Nanobody substitutions against a Bacteroidia nucleotidyl transferase domain protein

The target is a polymerase nucleotidyl transferase domain-containing protein from Bacteroidia.

Target sequence: MLKKEDYIRQLTACKQQLMQKFGLRSIRLFGSVARGDNHEGSDLDVCVETETPNPFLLMDLKEELENMFKHSVDIVRYRERMNPYLRQQIEKEGIYV

Starting nanobody, numbered sequentially along the chain: EVQLVESGGGLVQPGGSLTLSCAASGFSVGPNSFAWYRQAPGKKRELVAGINEPPDTFYMDSVKGRFTISRDNAKNSVYLQMNSLRAEDTAVYYCAAALRDPESPYGQKVYWGQGTLVTVSS

Co-folded model of the target and the binder:
């Protein structure tokens, strides 16, 4: 089972490639992995800022990260007008990669 | 009923051009996001290009400068102009649309066409 530091190490190793391929301006981890309380079966929660907002880019990024980590990944695009509780959680817990 | 019908595929020589069309019915193309995907024999389906509600477009590196995605709201259609075609562009091309669906993850549901075959061969 991977822990926060394992995810950060692996994402850092491919960060530039991911950001270029998917048009990302930033990558943050949040949720149980970022808090350090994830368990077997936990999703990886990832928040991104994007150059171009298209759902198909996010779908392909999700698939690529799921292939990399071999479990479910949830991707959220950061927006100022997103659900305010989710935004606050990401701002509080988020760990930039 | 939501339907996407691709057309315009065929056999073309390397260096040639084709225009693919994706005719939408059951919804308006204007407020929705679209993408073209392709699947070559024995390979996974891959994203090629996309277009958003504001006229933002994106392209995968393999097609940048050669392919152009566009939409025509009056004809309720999305297009892929393919120029400088290469043998590696041979694939079945699929149009995809993302429509608002509050019950789905991300609030959208994806609909697919049945595909149109593009063969690039001498």
């Amino acid at each position: 089972m991977l822990k926060k530091e394992d995810y950060i190490r692996q994402l850092t190793a491919c960060k530039q490639q991911l950001m270029q391929k998917f048009g990302l301006r930033s990558i943050r981890l949040f949720g149980s992995v970022a808090r350090g309380d994830n368990h077997e079966g936990s999703d990886l929660d990832v928040c991104v800022e994007t150059e171009t907002p298209n759902p198909f880019l996010l779908m392909d990024l999700k698939e690529e990260l799921e292939n990399m980590f071999k479990h479910s990944v949830d991707i959220v695009r950061y927006r100022e007008r997103m659900n305010p509780y989710l935004r606050q959680q990401i701002e509080k817990e988020g760990i930039y990669v | 009923e939501v339907q996407l019908v691709e057309s315009g595929g065929g056999l073309v020589q390397p260096g040639g051009s084709l225009t693919l069309s994706c005719a939408a019915s059951g919804f308006s193309v204007g407020p929705n996001s679209f993408a073209w995907y392709r699947q070559a024999p024995g390979k996974k389906r891959e994203l090629v290009a996309g277009i958003n509600e504001p006229p933002d477009t994106f392209y995968m590196d393999s097609v940048k400068g050669r392919f152009t995605i566009s939409r025509d709201n009056a004809k309720n259609s999305v297009y892929l102009q393919m120029n400088s075609l290469r043998a590696e562009d041979t694939a079945v091309y699929y149009c995809a649309a993302a429509l608002r669906d509050p019950e789905s993850p991300y609030g959208q549901k994806v609909y697919w066409g049945q595909g149109t075959l593009v063969t690039v061969s001498s």

Every structure and every effect on binding described here comes from a computational prediction, and none has been measured.

1. The first mutant has tryptophan in place of Ser33 in CDR1 and histidine in place of Phe58 in CDR2. In the parent, which is the starting design, Ser33 rests against target Pro55, and Phe58 against target Asn54 and Leu57. The mutant scores level with the parent and is not kept. Trp33 covers target Thr52, Pro53 and Asn54, and the binder's Ser104 backbone gains a hydrogen bond to target Arg79. Contact with Leu57 fades, so gains and losses may cancel.

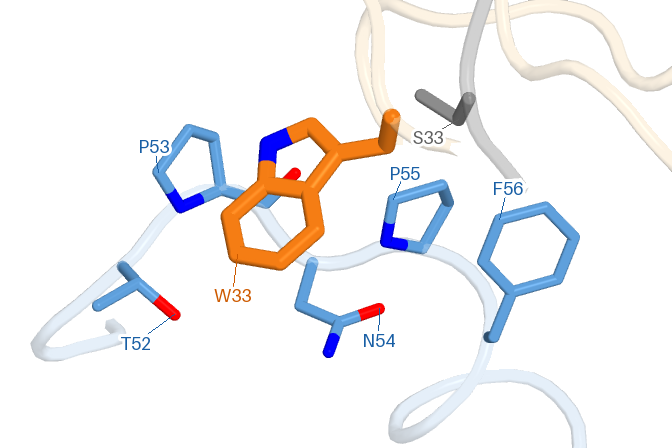
Tryptophan in place of Ser33 beside target Thr52 to Phe56, with the old side chain gray, the new one orange and target residues blue. Dashes in these pictures mark polar contacts in a single prediction; a bond that most other predictions lack is treated as absent in the text.

2. Next come glutamine in place of Ile51 in CDR2 and glutamine in place of Tyr106 in CDR3. Ile51 only grazes target Asn54, while Tyr106 leans on target Lys62. The pair underperforms in silico and is dropped. Gln51 makes no lasting target contact, Gln106 meets target Val76, and binder Phe58 loses target Leu57. Position 51 usually faces into a nanobody's fold, so a polar residue may unsettle CDR2, though either substitution could be responsible.

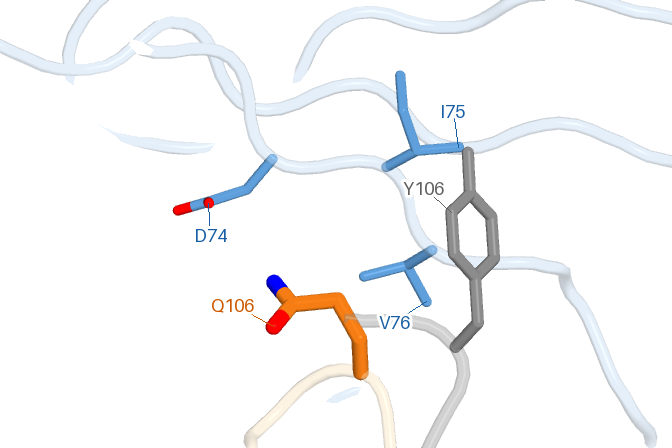
Glutamine in place of Tyr106 near target Asp74, Ile75 and Val76, with the old binder laid onto the new pose.

3. CDR3 receives tyrosine in place of Ala98 and methionine in place of Val110. Both original residues touch target Phe56, and Val110 also meets target Met59. The modelled interface deteriorates sharply, and the parent stays. No reliable binding pose emerges, plausibly because the larger side chains crowd the space Phe56 needs.

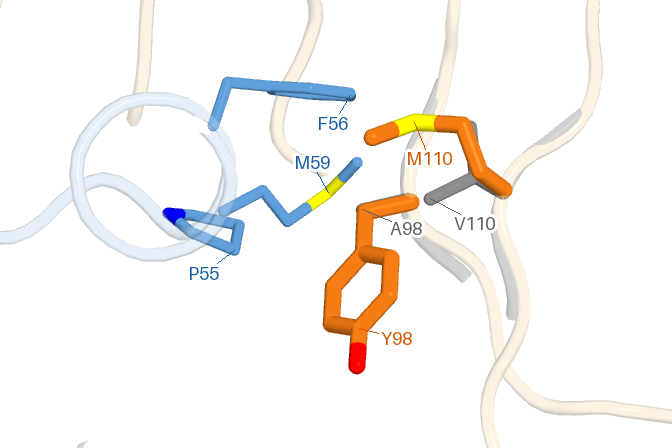
Tyrosine in place of Ala98 and methionine in place of Val110, laid onto the parent's pose near target Pro55, Phe56 and Met59.

4. This mutant has leucine in place of Phe34, a CDR1 residue that just brushes target Asn54 and Phe56. It scores below the parent and is set aside. Leu34 still brushes Phe56, and binder Ser33 gains contact with that ring. The contacts do not explain the loss; perhaps an aromatic residue supports the loop from within.

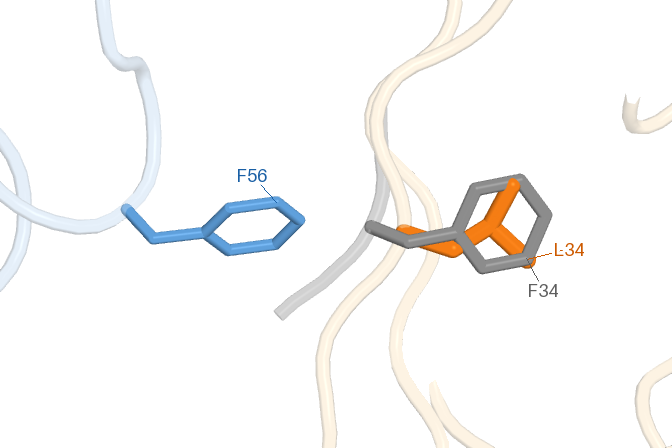
Leucine in place of Phe34, with target Phe56.

5. Asparagine in place of Tyr106 removes the CDR3 ring that lies against target Lys62. Predicted binding is essentially unchanged, and the parent is retained. Asn106 has no stable partner on the target, which suggests that the tyrosine's contact with Lys62 contributes little.

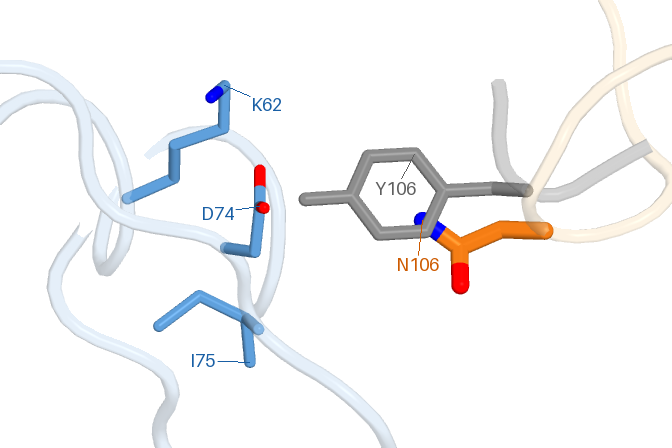
Asparagine in place of Tyr106, with target Lys62, Asp74 and Ile75.

6. Aspartate in place of Asn52 alters a CDR2 residue that sits against target Asn54 and hydrogen bonds to it. The substitution is predicted to weaken binding greatly and is discarded. The binder can no longer be placed with confidence. Aspartate has nearly the same shape, so the likely trouble is its negative charge or the loss of the amide's hydrogen bond donor.

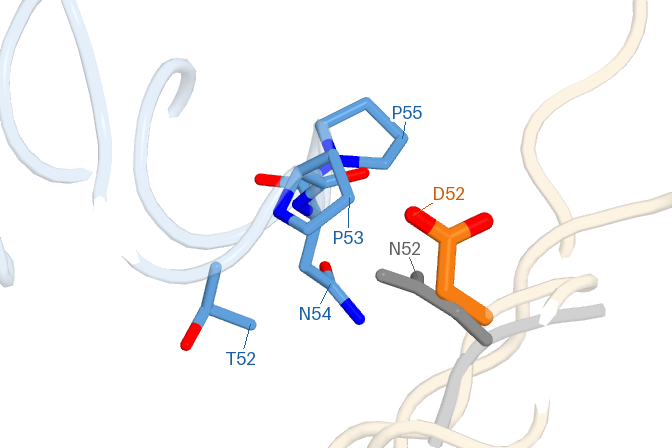
Aspartate in place of Asn52, with target Thr52, Pro53, Asn54 and Pro55.

7. Here the substitutions are proline in place of Ala35 in CDR1 and leucine in place of Gln108 in CDR3. Ala35 contacts target Phe56, and Gln108 contacts target Pro55. The mutant scores far below the parent and is dropped, with no dependable pose to inspect. Proline lacks a backbone NH and could distort the strand beside Phe56, but its effect cannot be separated from the leucine's.

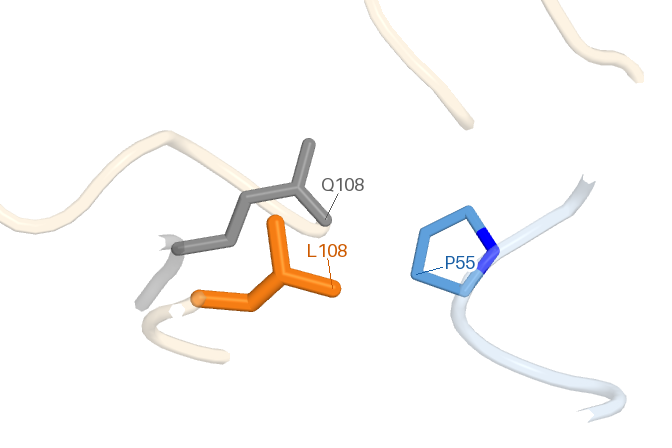
Leucine in place of Gln108, laid onto the parent's pose beside target Pro55.

8. CDR1 takes glutamate in place of Phe34 and lysine in place of Ala35. Phe34 skims target Asn54 and Phe56, while Ala35 sits directly against Phe56. This mutant underperforms heavily in silico and is not kept. Its placement is uncertain. Burying charges in the fold or against an aromatic ring probably costs too much, and lysine also needs much more room than alanine.

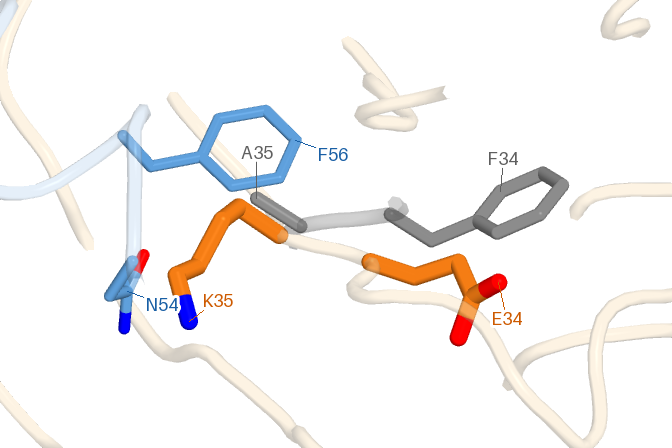
Glutamate in place of Phe34 and lysine in place of Ala35, with target Asn54 and Phe56.

9. Histidine in place of Thr57 in CDR2 is paired with methionine in place of Ala96 in CDR3. Thr57 has no persistent target contact, whereas Ala96 touches target Phe56. The modelled interface deteriorates severely, so the parent stands. There is no trustworthy pose, but crowding of Phe56 by methionine is a reasonable suspect. A contribution from the histidine remains possible.

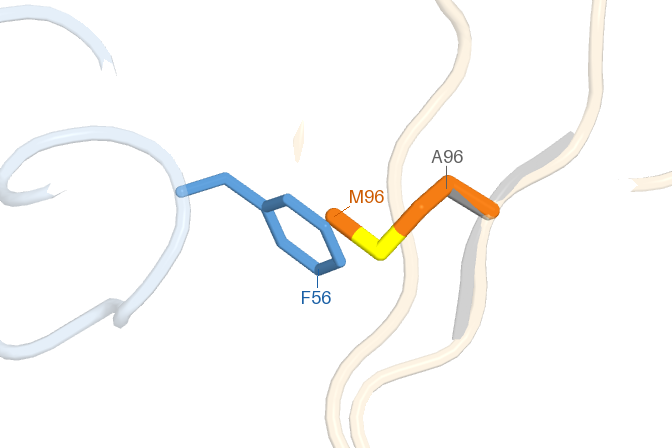
Methionine in place of Ala96, laid onto the parent's pose beside target Phe56.

10. This mutant carries isoleucine in place of Phe58 and phenylalanine in place of Gln108. Phe58 lies on target Asn54 and Leu57, and Gln108 on target Pro55. It scores about even with the parent, which stays. Ile58 holds only Leu57, Phe108 keeps Pro55, and the binder's Ser104 backbone bonds to target Arg79 while its Leu47 loses Leu57. Both positions seem to tolerate some change in shape.

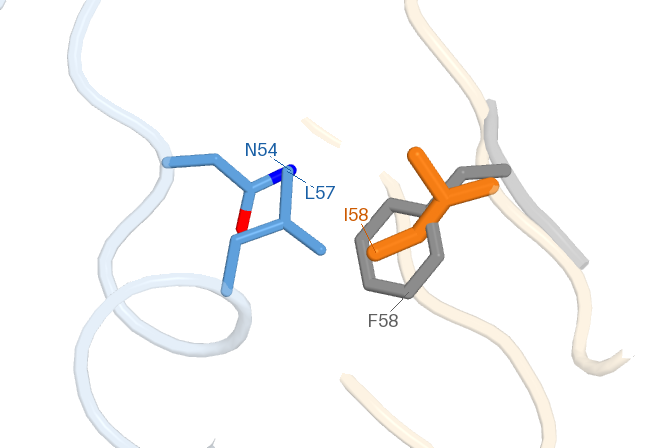
Isoleucine in place of Phe58 near target Asn54 and Leu57, with the old binder laid onto the new pose.

11. Phenylalanine in place of Ala96 swaps the methyl group touching target Phe56 for an aromatic side chain. The mutant scores far below the parent and is rejected. No convincing complex is predicted. With nothing else changed, this supports the inference from mutant 9 that position 96 must stay small to accommodate the target's ring.

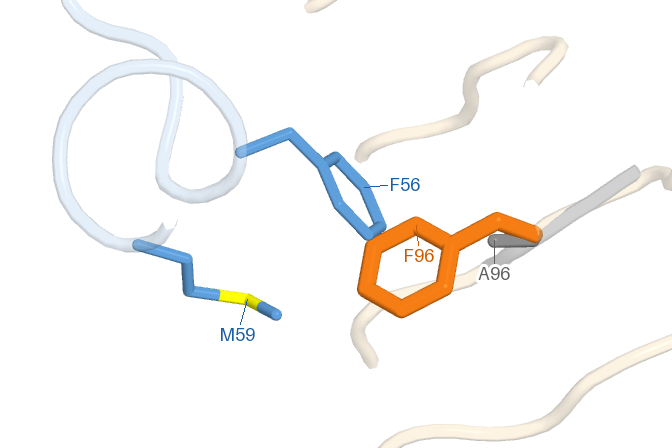
Phenylalanine in place of Ala96, laid onto the parent's pose near target Phe56 and Met59.

12. The next pair is aspartate in place of Ser33 and aspartate in place of Glu53. Ser33 touches target Pro55, while Glu53 in CDR2 has no regular target partner. Together they are predicted to weaken binding, and neither is kept. Asp33 still touches Pro55 and Asp53 stays unengaged, so the contacts offer no explanation. An added charge beside the nonpolar proline may be unfavorable.

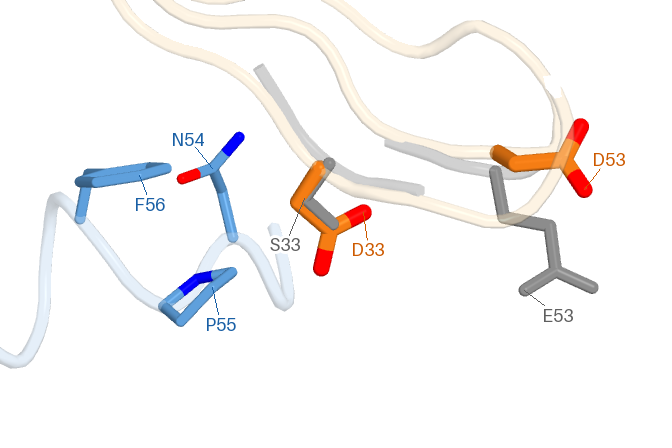
Aspartate in place of both Ser33 and Glu53, with target Asn54, Pro55 and Phe56.

13. This mutant combines leucine in place of Phe58 with leucine in place of Ala98. Phe58 meets target Asn54 and Leu57, and Ala98 meets target Phe56. It underperforms by a wide margin in silico and is dropped, yielding no reliable pose. Since position 58 accepts histidine and isoleucine in other mutants, bulk at 98 is the likelier cause, consistent with mutant 3.

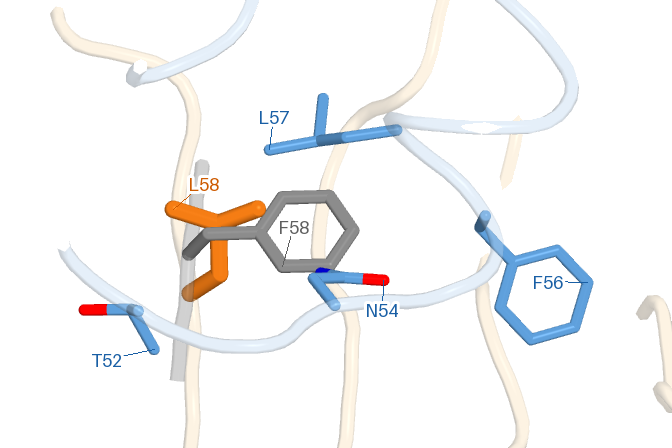
Leucine in place of Phe58, with target Thr52, Asn54, Phe56 and Leu57.

14. CDR3 gets tryptophan in place of Tyr106, which touches target Lys62, and tryptophan in place of Val110, which touches target Phe56 and Met59. The mutant scores below the parent and is not adopted. Trp106 hydrogen bonds to the target's Ile75 backbone, and Trp110 covers target Pro55, Phe56 and Met59. The pose shifts: binder Arg45 forms a salt bridge with target Glu63, while binder Leu47 and Phe58 lose target Leu57. The large rings may force a poorer overall fit despite the new bonds.

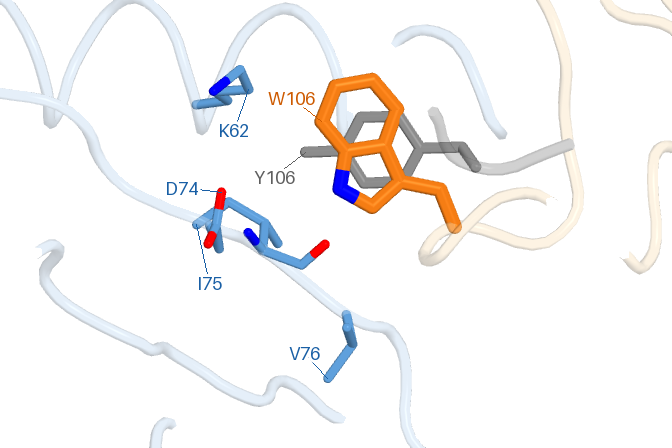
Tryptophan in place of Tyr106, with target Lys62, Asp74, Ile75 and Val76.

15. Isoleucine in place of Tyr106 exchanges the ring beside target Lys62 for a branched aliphatic side chain. The modelled interface improves, and this mutant becomes the parent. Ile106 nestles among target Pro55, Leu58, Ile75 and Arg77, with a backbone hydrogen bond to Arg77. The binder's Ser104 backbone bonds to target Arg79, although Leu47 and Phe58 lose target Leu57. A compact hydrophobic residue seems to fit this largely nonpolar patch better than rings or amides do.

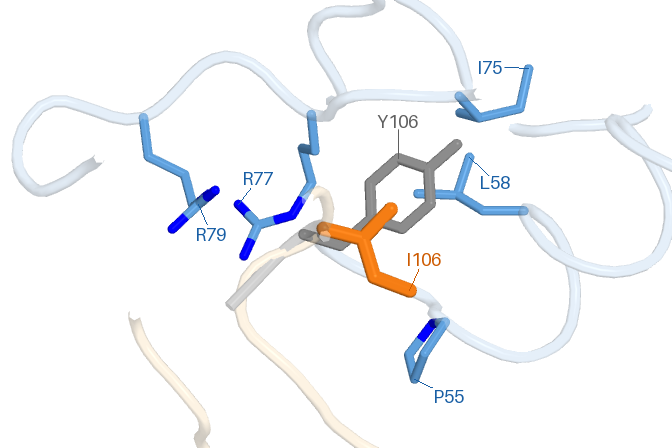
Isoleucine in place of Tyr106 near target Pro55, Leu58, Ile75, Arg77 and Arg79, with the old binder laid onto the new pose.

16. The Ile106 parent receives tyrosine in place of Phe34 and threonine in place of Asn52. In this parent, Phe34 only grazes target Phe56, and Asn52 makes light contact with target Pro53 and Asn54. The mutant outperforms it in silico, and both substitutions carry forward. Thr52 settles against Asn54, Tyr34 still grazes Phe56, and binder Val110 gains target Pro55. A small neutral residue at 52 may permit closer seating while tyrosine preserves the ring at 34, but neither can be credited alone.

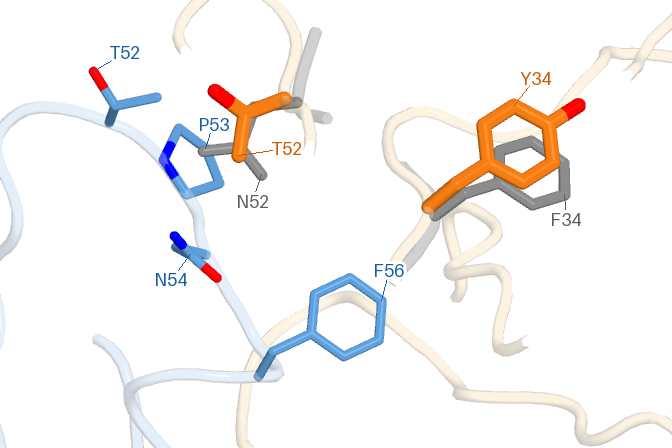
Threonine in place of Asn52 and tyrosine in place of Phe34, with target Thr52, Pro53, Asn54 and Phe56.

17. Tyrosine in place of the binder's Thr52 enlarges the side chain resting on target Asn54. This is predicted to weaken binding sharply, so threonine stays. Tyr52 hydrogen bonds to Asn54 and lies against both it and target Phe56, while binder Phe58 loses those same two residues. The new ring appears to displace its neighbor, which may account for part of the loss.

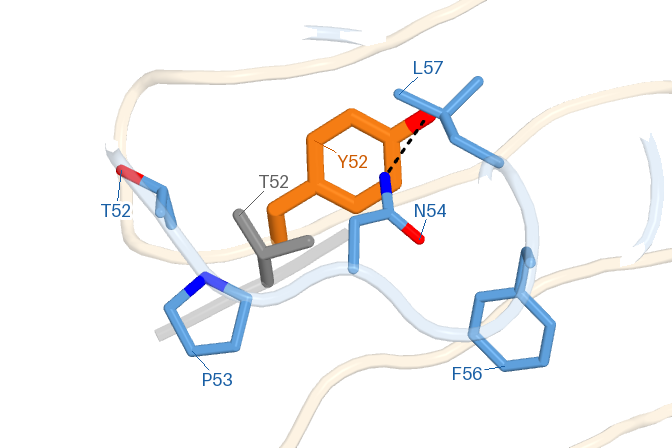
Tyrosine in place of binder Thr52, with target Thr52, Pro53, Asn54, Phe56 and Leu57.

The best design is mutant 16, which carries Tyr34, Thr52 and Ile106. It scores far above the starting nanobody, and its interface is predicted with confidence.

Final sequence: EVQLVESGGGLVQPGGSLTLSCAASGFSVGPNSYAWYRQAPGKKRELVAGITEPPDTFYMDSVKGRFTISRDNAKNSVYLQMNSLRAEDTAVYYCAAALRDPESPIGQKVYWGQGTLVTVSS

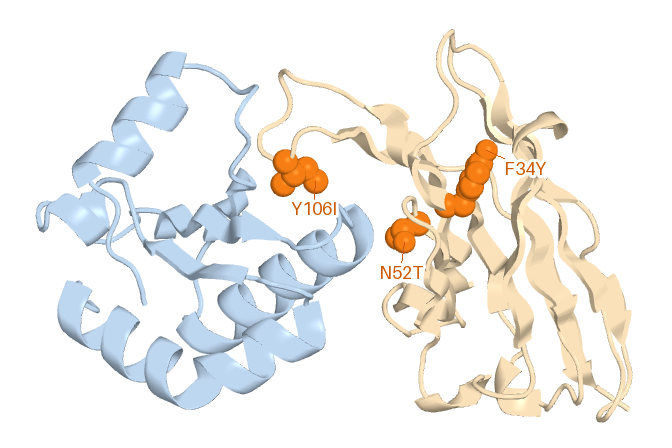
The whole final complex, with the target pale blue, the binder pale orange and side chains that differ from the start as orange spheres.

The predictions favor a binder that makes room for target Phe56 and surrounds it with Ala35, Tyr37, Leu47, Phe58, Ala96 and Val110. Beside that pocket, binder Ala98, Gln108 and Val110 cover target Pro55, while Val110 and Trp112 meet target Met59. Positions 35, 96 and 98 appear to need small side chains, since every mutant replacing one of these alanines scores far lower, although only 96 is tested alone.

They also favor a compact hydrophobic residue at 106, reaching target Leu58 and Ile75, with the backbone of binder Pro102, Ser104, Pro105 and Ile106 hydrogen bonding to target Arg77 or Arg79. Position 52 does best with a small, neutral, polar side chain against target Asn54, and 34 with an aromatic one, while 58 and 108 look more forgiving. The modelled results argue against bulk around Phe56, a negative charge at 52, and probably new charges at 33 to 35. Extra contacts alone do not ensure stronger predicted binding, especially when they shift the pose or displace a neighbor.